User: The target is a nucleotidyltransferase domain-containing protein from a Chloroflexia bacterium.

Target sequence: MRRQVVVERNQSQTIPSEITPEFLDALRANGIVHAYAFGSRTRGEERADSDLDLLVTFDPPVSLLAQFGVANELSALCGCQVDLITDLHPAFAPYIEPTLIPLPLR

Starting minibinder: SKRAHELLKKGAVRRVRRWIRFVRDRGNLEALILLLDYIAEEMRKVREEDEITKEEIEEVIKELDKIKEELRKIIKESQ

Structure prediction before any mutation:
Amino acid sequence: MRRQVVVERNQSQTIPSEITPEFLDALRANGIVHAYAFGSRTRGEERADSDLDLLVTFDPPVSLLAQFGVANELSALCGCQVDLITDLHPAFAPYIEPTLIPLPLR
Amino acid sequence: SKRAHELLKKGAVRRVRRWIRFVRDRGNLEALILLLDYIAEEMRKVREEDEITKEEIEEVIKELDKIKEELRKIIKESQ
Repeated sequence: MRRQVVVERNQSQTIPSEITPEFLDALRANGIVHAYAFGSRTRGEERADSDLDLLVTFDPPVSLLAQFGVANELSALCGCQVDLITDLHPAFAPYIEPTLIPLPLR
Repeated sequence: SKRAHELLKKGAVRRVRRWIRFVRDRGNLEALILLLDYIAEEMRKVREEDEITKEEIEEVIKELDKIKEELRKIIKESQ
């Protein structure tokens, strides 16, 4: 049986430092109304070239090309590659949903 | 436009690489085939204001089709 340390590490997730007030303003300016961070940057396990992983909701919805454009804009702003997704495939959802950290867009 | 085409290609390839890594660690390669079909359909919904042609979209999809065929071979060989 694995040690309880793994559970405690999962509970120590934090908002990545790349998500500044300016970054949050850029999310709002692009029509994003809900956002969550996940992945290695929320656990302090990132490499310098790790993605900043975000699950977002656009209102109104935008095309896939527009989503990539927004990710590129955000990447330039924060200095690391941003990956935006708008939905979780059922094959991934059980592993990602428990790790989501809500971002303060309000 | 050439800028929109490169953005679509770069974004799609990056998304697929992330999916491959995730699926490899969890052993569900069939789900990746469905995801590749999904992203192709989403790319075909790109609006006229995005300044990209059907030909440019189909070029990106052809690149993804190469990945899909390689995955099908891997899945078949694992059975």

Model: All structures and outcomes here are a model's predictions, unverified by measurement.

User: I need a binder at least as good as the starting design. Does L7I/L35Y clear that bar?

Model: Yes, it is predicted to surpass it, and becomes the parent. In the binder's first helix, Ile7 keeps leucine's contacts with target Leu65 and Phe68 but leaves Gly69. In the second, Tyr35 takes over packing against target His89 and Phe92, while binder Trp19 gains target Ile96. Either mutation could be responsible.

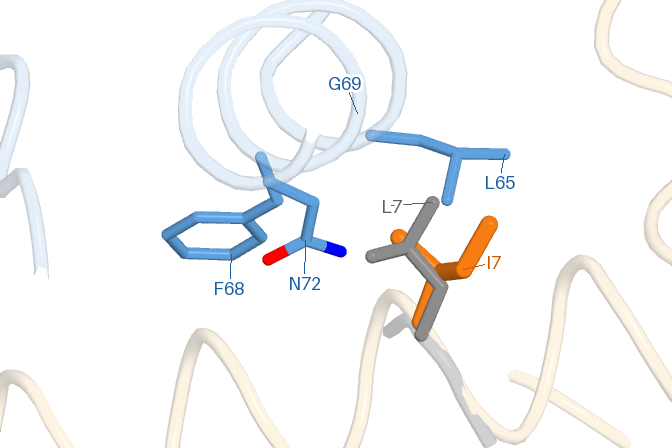
L7I beside target Leu65, Phe68, Gly69 and Asn72, with the old side chain gray, the new orange and the target blue. The close-ups each come from a single predicted structure, whose polar contacts are dashed; the description keeps to bonds found in a majority of the models.

User: Tell me plainly whether E42Q helps or harms binding.

Model: Neither, really, in the predictions, so the parent stays. Glutamate and glutamine at this second-helix position both just graze target Leu64, so the charge probably contributes little.

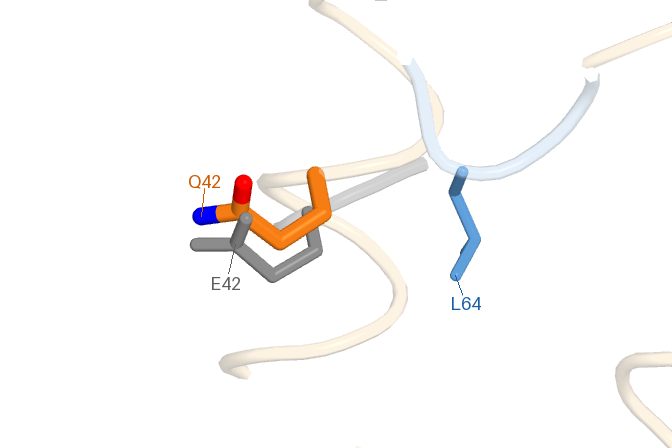
E42Q near target Leu64.

User: Which way does binding move with A4V/Y35T?

Model: Sharply downward, as modelled, with no reliable pose. In the parent, first-helix Ala4 touches target Leu65, and Tyr35 covers target His89 and Phe92. Valine may crowd the first site, or threonine may underfill the second.

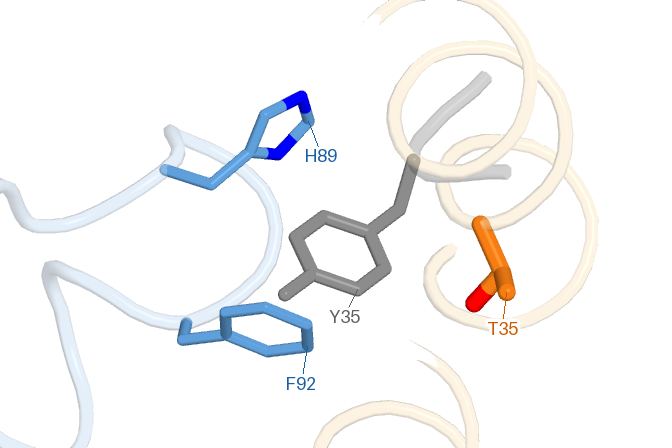
Y35T, laid onto the parent's pose, with target His89 and Phe92.

User: Does E42Q/D50K at least equal the parent?

Model: No, it is predicted to fall short. Gln42 still skims target Leu64, but in a binder loop, Lys50 loses aspartate's hydrogen bond to target Ser63 and its packing on Leu65. Since E42Q alone is neutral, D50K is the likely cause.

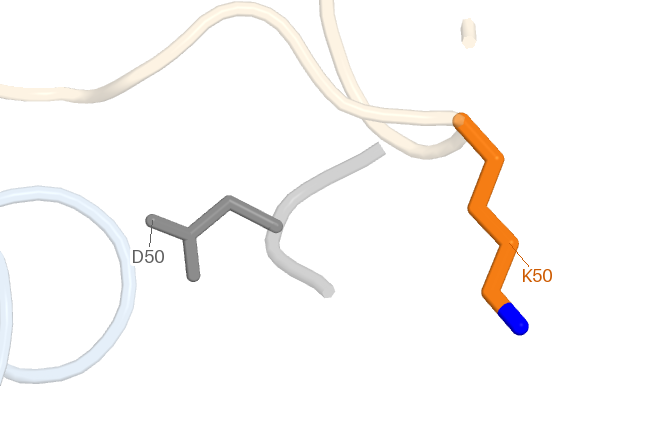
D50K, with the parent laid onto the new pose and no target residue close enough to draw.

User: Does L8M help or harm?

Model: Neither, by prediction. Methionine, similarly hydrophobic and flexible, reproduces this first-helix leucine's packing against target Leu65 and Phe68. The parent keeps Leu8.

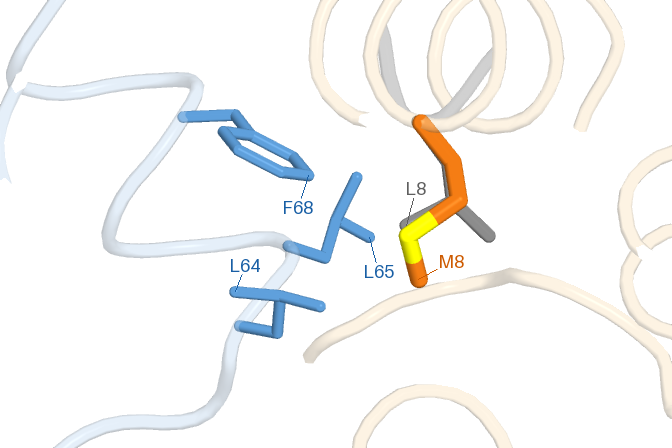
L8M with target Leu64, Leu65 and Phe68.

User: In which direction does I7F/A31K shift binding?

Model: Steeply downward in the model, which cannot place this binder confidently. The parent's Ile7 rests on target Leu65 and Phe68, and its second-helix Ala31 brushes target Ala91. Both replacements add bulk, and either might disrupt the fit.

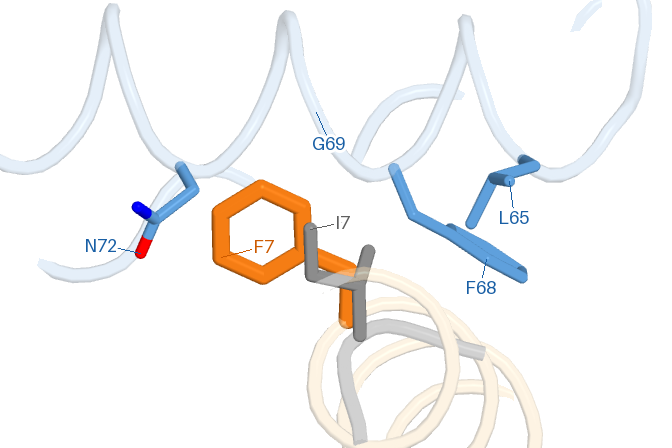
I7F with target Leu65, Phe68, Gly69 and Asn72.

User: Does V23M meet the parent's standard?

Model: Yes, it is predicted to exceed it, and becomes the new parent. Valine at this first-helix position reaches only target Phe92, whereas methionine also reaches Tyr95. Its longer, flexible side chain probably fills the space along these rings better.

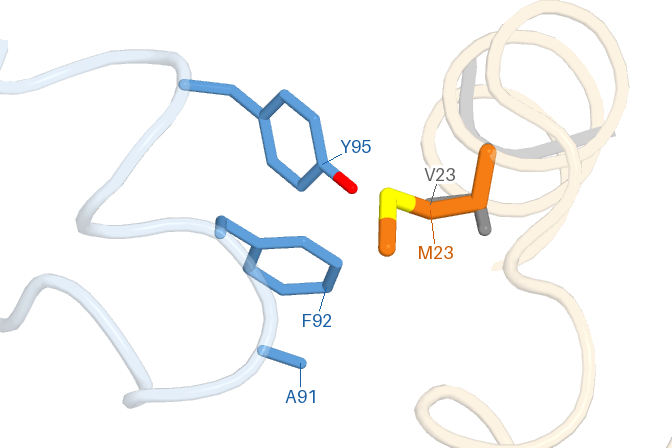
V23M with target Ala91, Phe92 and Tyr95.

User: Is D50V helpful or harmful?

Model: Very harmful, according to the prediction. In this parent, Asp50 has no lasting target contact, nor does its replacement, so contacts do not explain the drop. With lysine also unfavorable, aspartate may support the binder loop's shape.

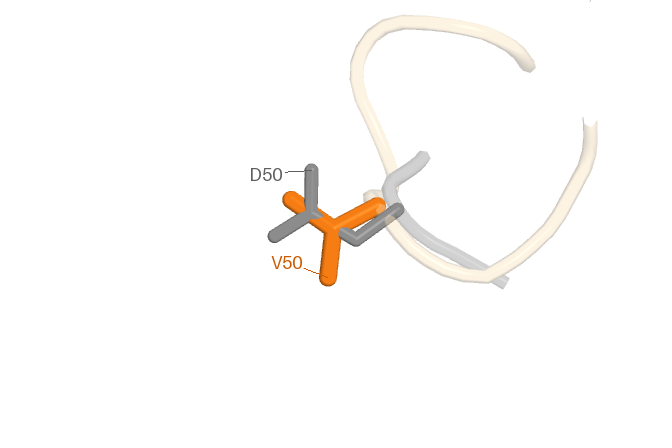
D50V, with no target residue close enough to draw.

User: Which way does I7F alone take binding?

Model: Far downward, as computed. Phenylalanine keeps isoleucine's contacts with target Leu65 and Phe68 and adds Gly69 and Asn72. Touching more residues need not mean fitting better: the ring may be too bulky against this target helix. It could also account for the I7F/A31K result.

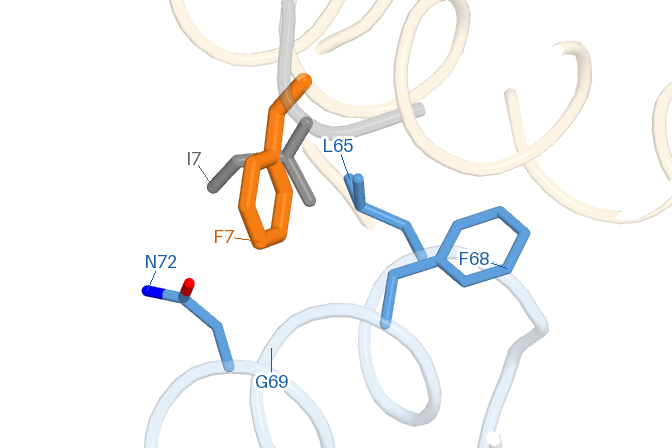
I7F against target Leu65, Phe68, Gly69 and Asn72.

User: Is A31M at least as good as the parent?

Model: Yes, a predicted match, so Ala31 stays. Methionine keeps the contact with target Ala91 and adds Pro90, while binder Arg18 loses its salt bridge to target Asp83. There seems to be room here, but little reward for filling it.

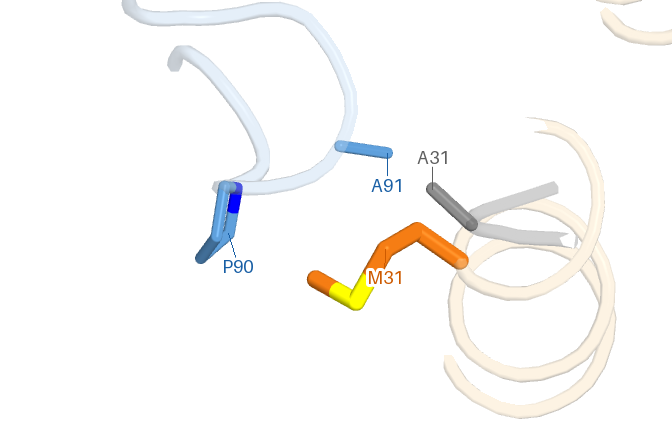
A31M with target Pro90 and Ala91.

User: Plainly, does F22L/R26H help or harm?

Model: It harms predicted binding greatly. In the first helix, Phe22 spans target Tyr95 and Ile96, while leucine holds only Ile96. His26 stays on Tyr95, as arginine does. Binder Arg18 loses target Asp83, though binder Trp19 gains target Ile85 and binder Asn28 hydrogen-bonds to Tyr95. Losing the phenyl ring may matter, but neither mutation is isolated.

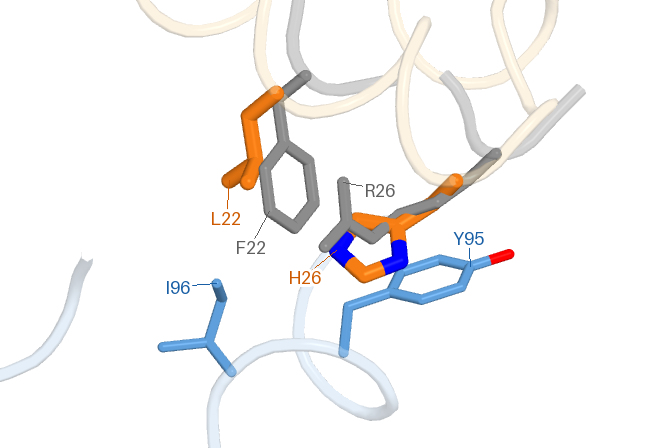
F22L/R26H with target Tyr95 and Ile96.

User: What direction does binding take with W19M/N28L?

Model: Downward, in the predictions. First-helix Trp19 covers target Phe92 and Ile96, but methionine keeps only Phe92. In the following binder loop, Leu28 packs against target Tyr95, which asparagine hardly reaches. Binder Phe22 trades Ile96 for Phe92 and Met23 loses Tyr95, suggesting a disturbed hydrophobic cluster.

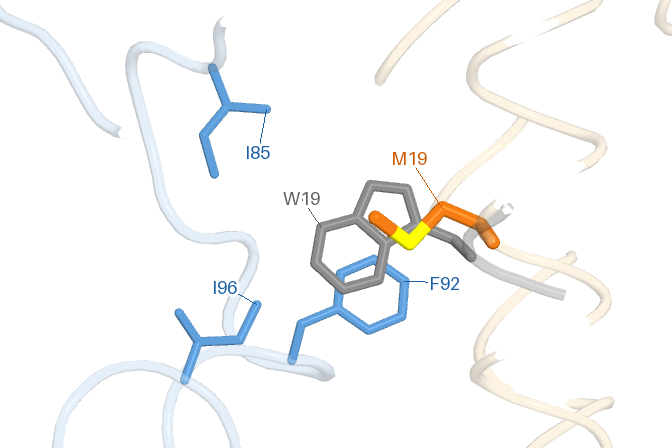
W19M with target Ile85, Phe92 and Ile96.

User: Does L8F hold up against the parent?

Model: No, its predicted binding is weaker. Phenylalanine meets the same target residues as leucine: Leu64, Leu65 and Phe68. Binder Arg47 gains contacts along target Pro61 to Ser63, but binder Val46 loses Leu65 and Arg18 loses target Asp83. The rigid ring may nudge the binder in a way methionine does not.

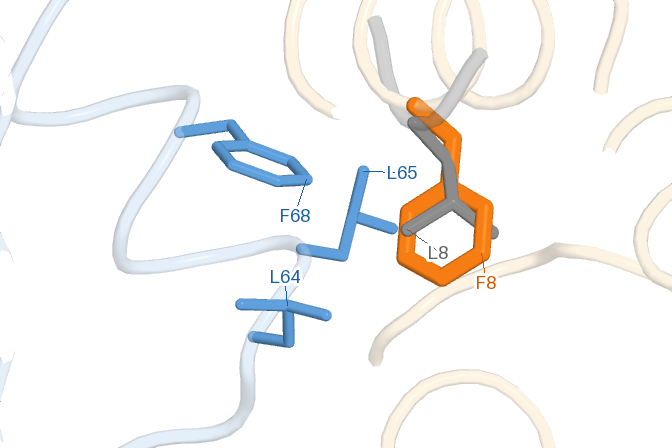
L8F with target Leu64, Leu65 and Phe68.

User: Does Y35L help or hurt?

Model: Neither, as modelled, and Tyr35 stays. Leucine retains target His89 and Phe92 and adds Ala91, while neighboring contacts reshuffle and binder Trp19 loses target Ile96. An aromatic ring seems unnecessary here, hinting that L7I supplies the first round's gain.

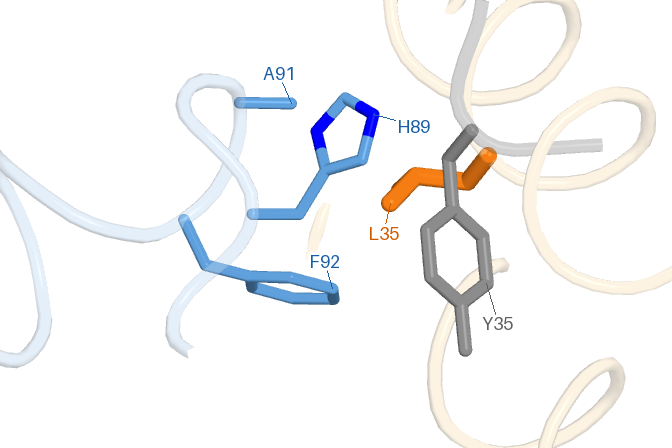
Y35L with target His89, Ala91 and Phe92.

User: Where does N28L/I57V move binding?

Model: Downward, the model predicts. Leu28 again settles on target Tyr95, while binder Met23 loses that ring and Phe22 loses target Ile96. Position 57, in the binder's third helix, has no steady target contact with either side chain. Both N28L variants share those losses, so leucine may displace useful packing, though it never appears alone.

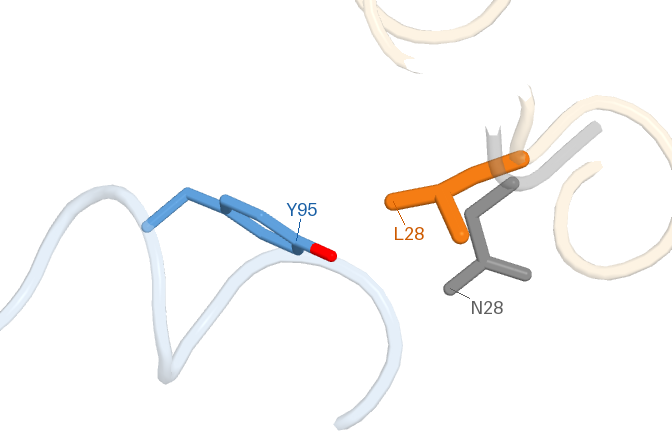
N28L beside target Tyr95.

User: Does R15L/V46A reach the parent's level?

Model: No, it falls short in the predictions. First-helix Arg15 forms a salt bridge with target Asp83, hydrogen-bonds to the Leu84 backbone and packs on Phe68 and Ile85. Leucine, unable to make those polar bonds, keeps only Phe68, although binder Arg14 picks up Asp83. In the second helix, Ala46 loses valine's contact with target Leu65. Either loss could matter.

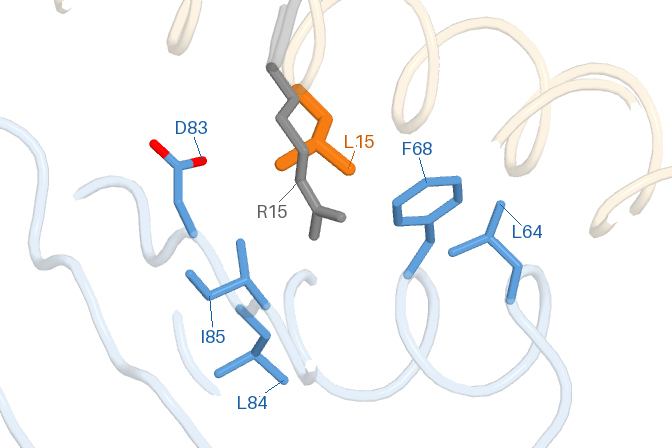
R15L with target Leu64, Phe68, Asp83, Leu84 and Ile85.

User: Is R18E/R26L a help or a harm?

Model: Neither, by prediction, so the parent stands. First-helix Arg18 forms salt bridges with target Asp51, Asp53 and Asp83; glutamate loses them and puts like charge beside Asp51. Leu26 preserves arginine's packing on target Tyr95. The bridges may be worth little, or Leu26 and a new hydrogen bond from binder Arg14 to the target's Asp49 backbone may compensate.

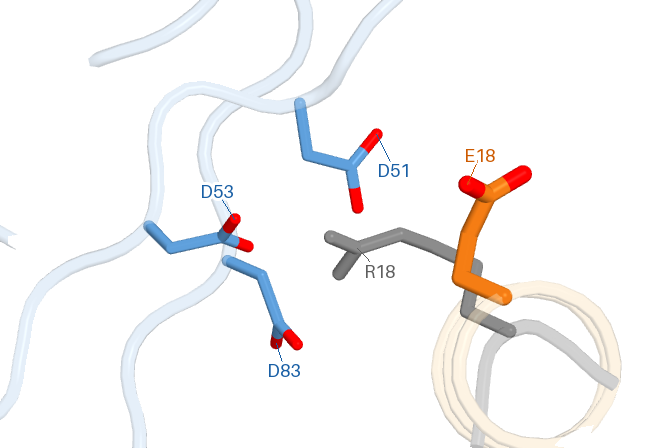
R18E with target Asp51, Asp53 and Asp83.

User: Which way does binding go with A12D/Y35F?

Model: Strongly downward in the prediction, leaving no trustworthy pose. The parent's first-helix Ala12 lies against target Phe68, an awkward place to bury a charge. Phe35 removes only a hydroxyl from the ring facing target His89 and Phe92. Since leucine is tolerated there, A12D is the likelier cause, though not isolated.

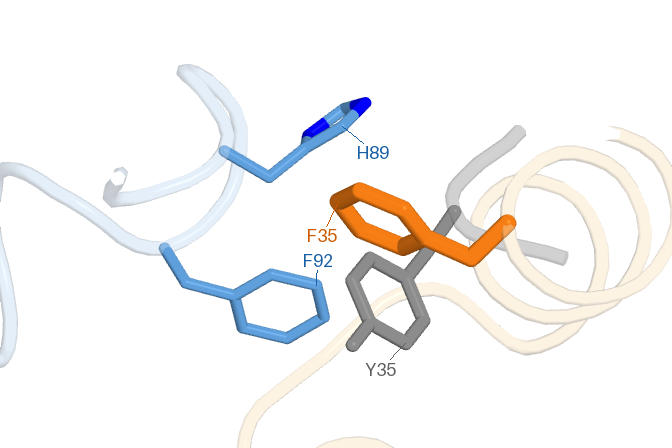
Y35F with target His89 and Phe92.

User: Does L34V/E42K clear the parent's bar?

Model: Yes, it is predicted to match it, without replacing it. Second-helix Val34, like leucine, only brushes target His89. Lys42 exchanges a faint contact with target Leu64 for a salt bridge to Asp87, while binder Arg18 loses its bridges to target Asp51 and Asp83. These changes may cancel.

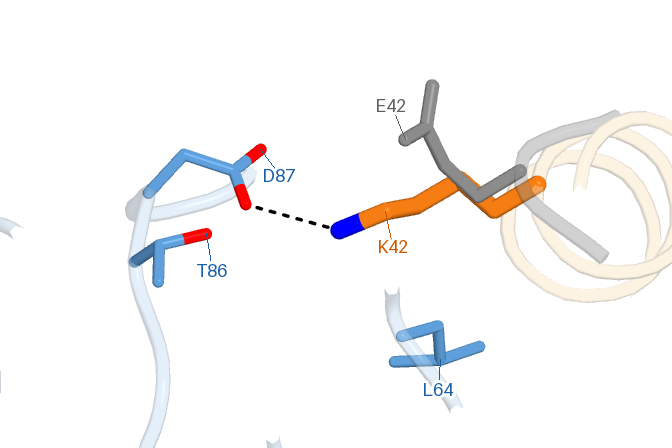
E42K with target Leu64, Thr86 and Asp87.

User: Which design is best overall, and what does this target want?

Model: The best predicted binder carries L7I/V23M/L35Y and has a confidently modelled interface.

Its sequence: SKRAHEILKKGAVRRVRRWIRFMRDRGNLEALILYLDYIAEEMRKVREEDEITKEEIEEVIKELDKIKEELRKIIKESQ

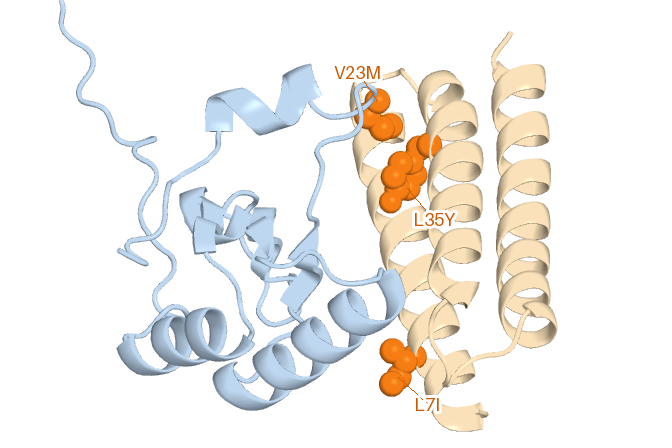
The whole final complex, with the target pale blue, the binder pale orange and side chains that differ from the start as orange spheres.

The predictions favor well-fitted packing on two hydrophobic patches. Against target Leu64, Leu65 and Phe68, they favor binder Ile7 and leucine or methionine at 8, with phenylalanine avoided at both. Small Ala4 and Ala12, along with Val46, appear worth keeping, though that evidence comes from paired mutations.

Against target His89, Phe92, Tyr95 and Ile96, they favor the reach of binder Met23 and tyrosine or leucine at 35. Paired mutations also support retaining aromatic Trp19 and Phe22 and avoiding leucine at 28.

Facing the target's acidic residues, binder Arg15 looks more valuable than Arg18, while binder positions 31 and 42 tolerate some change without gain. The predictions also favor keeping the binder's loop Asp50 over lysine or valine, even where it makes no steady target contact.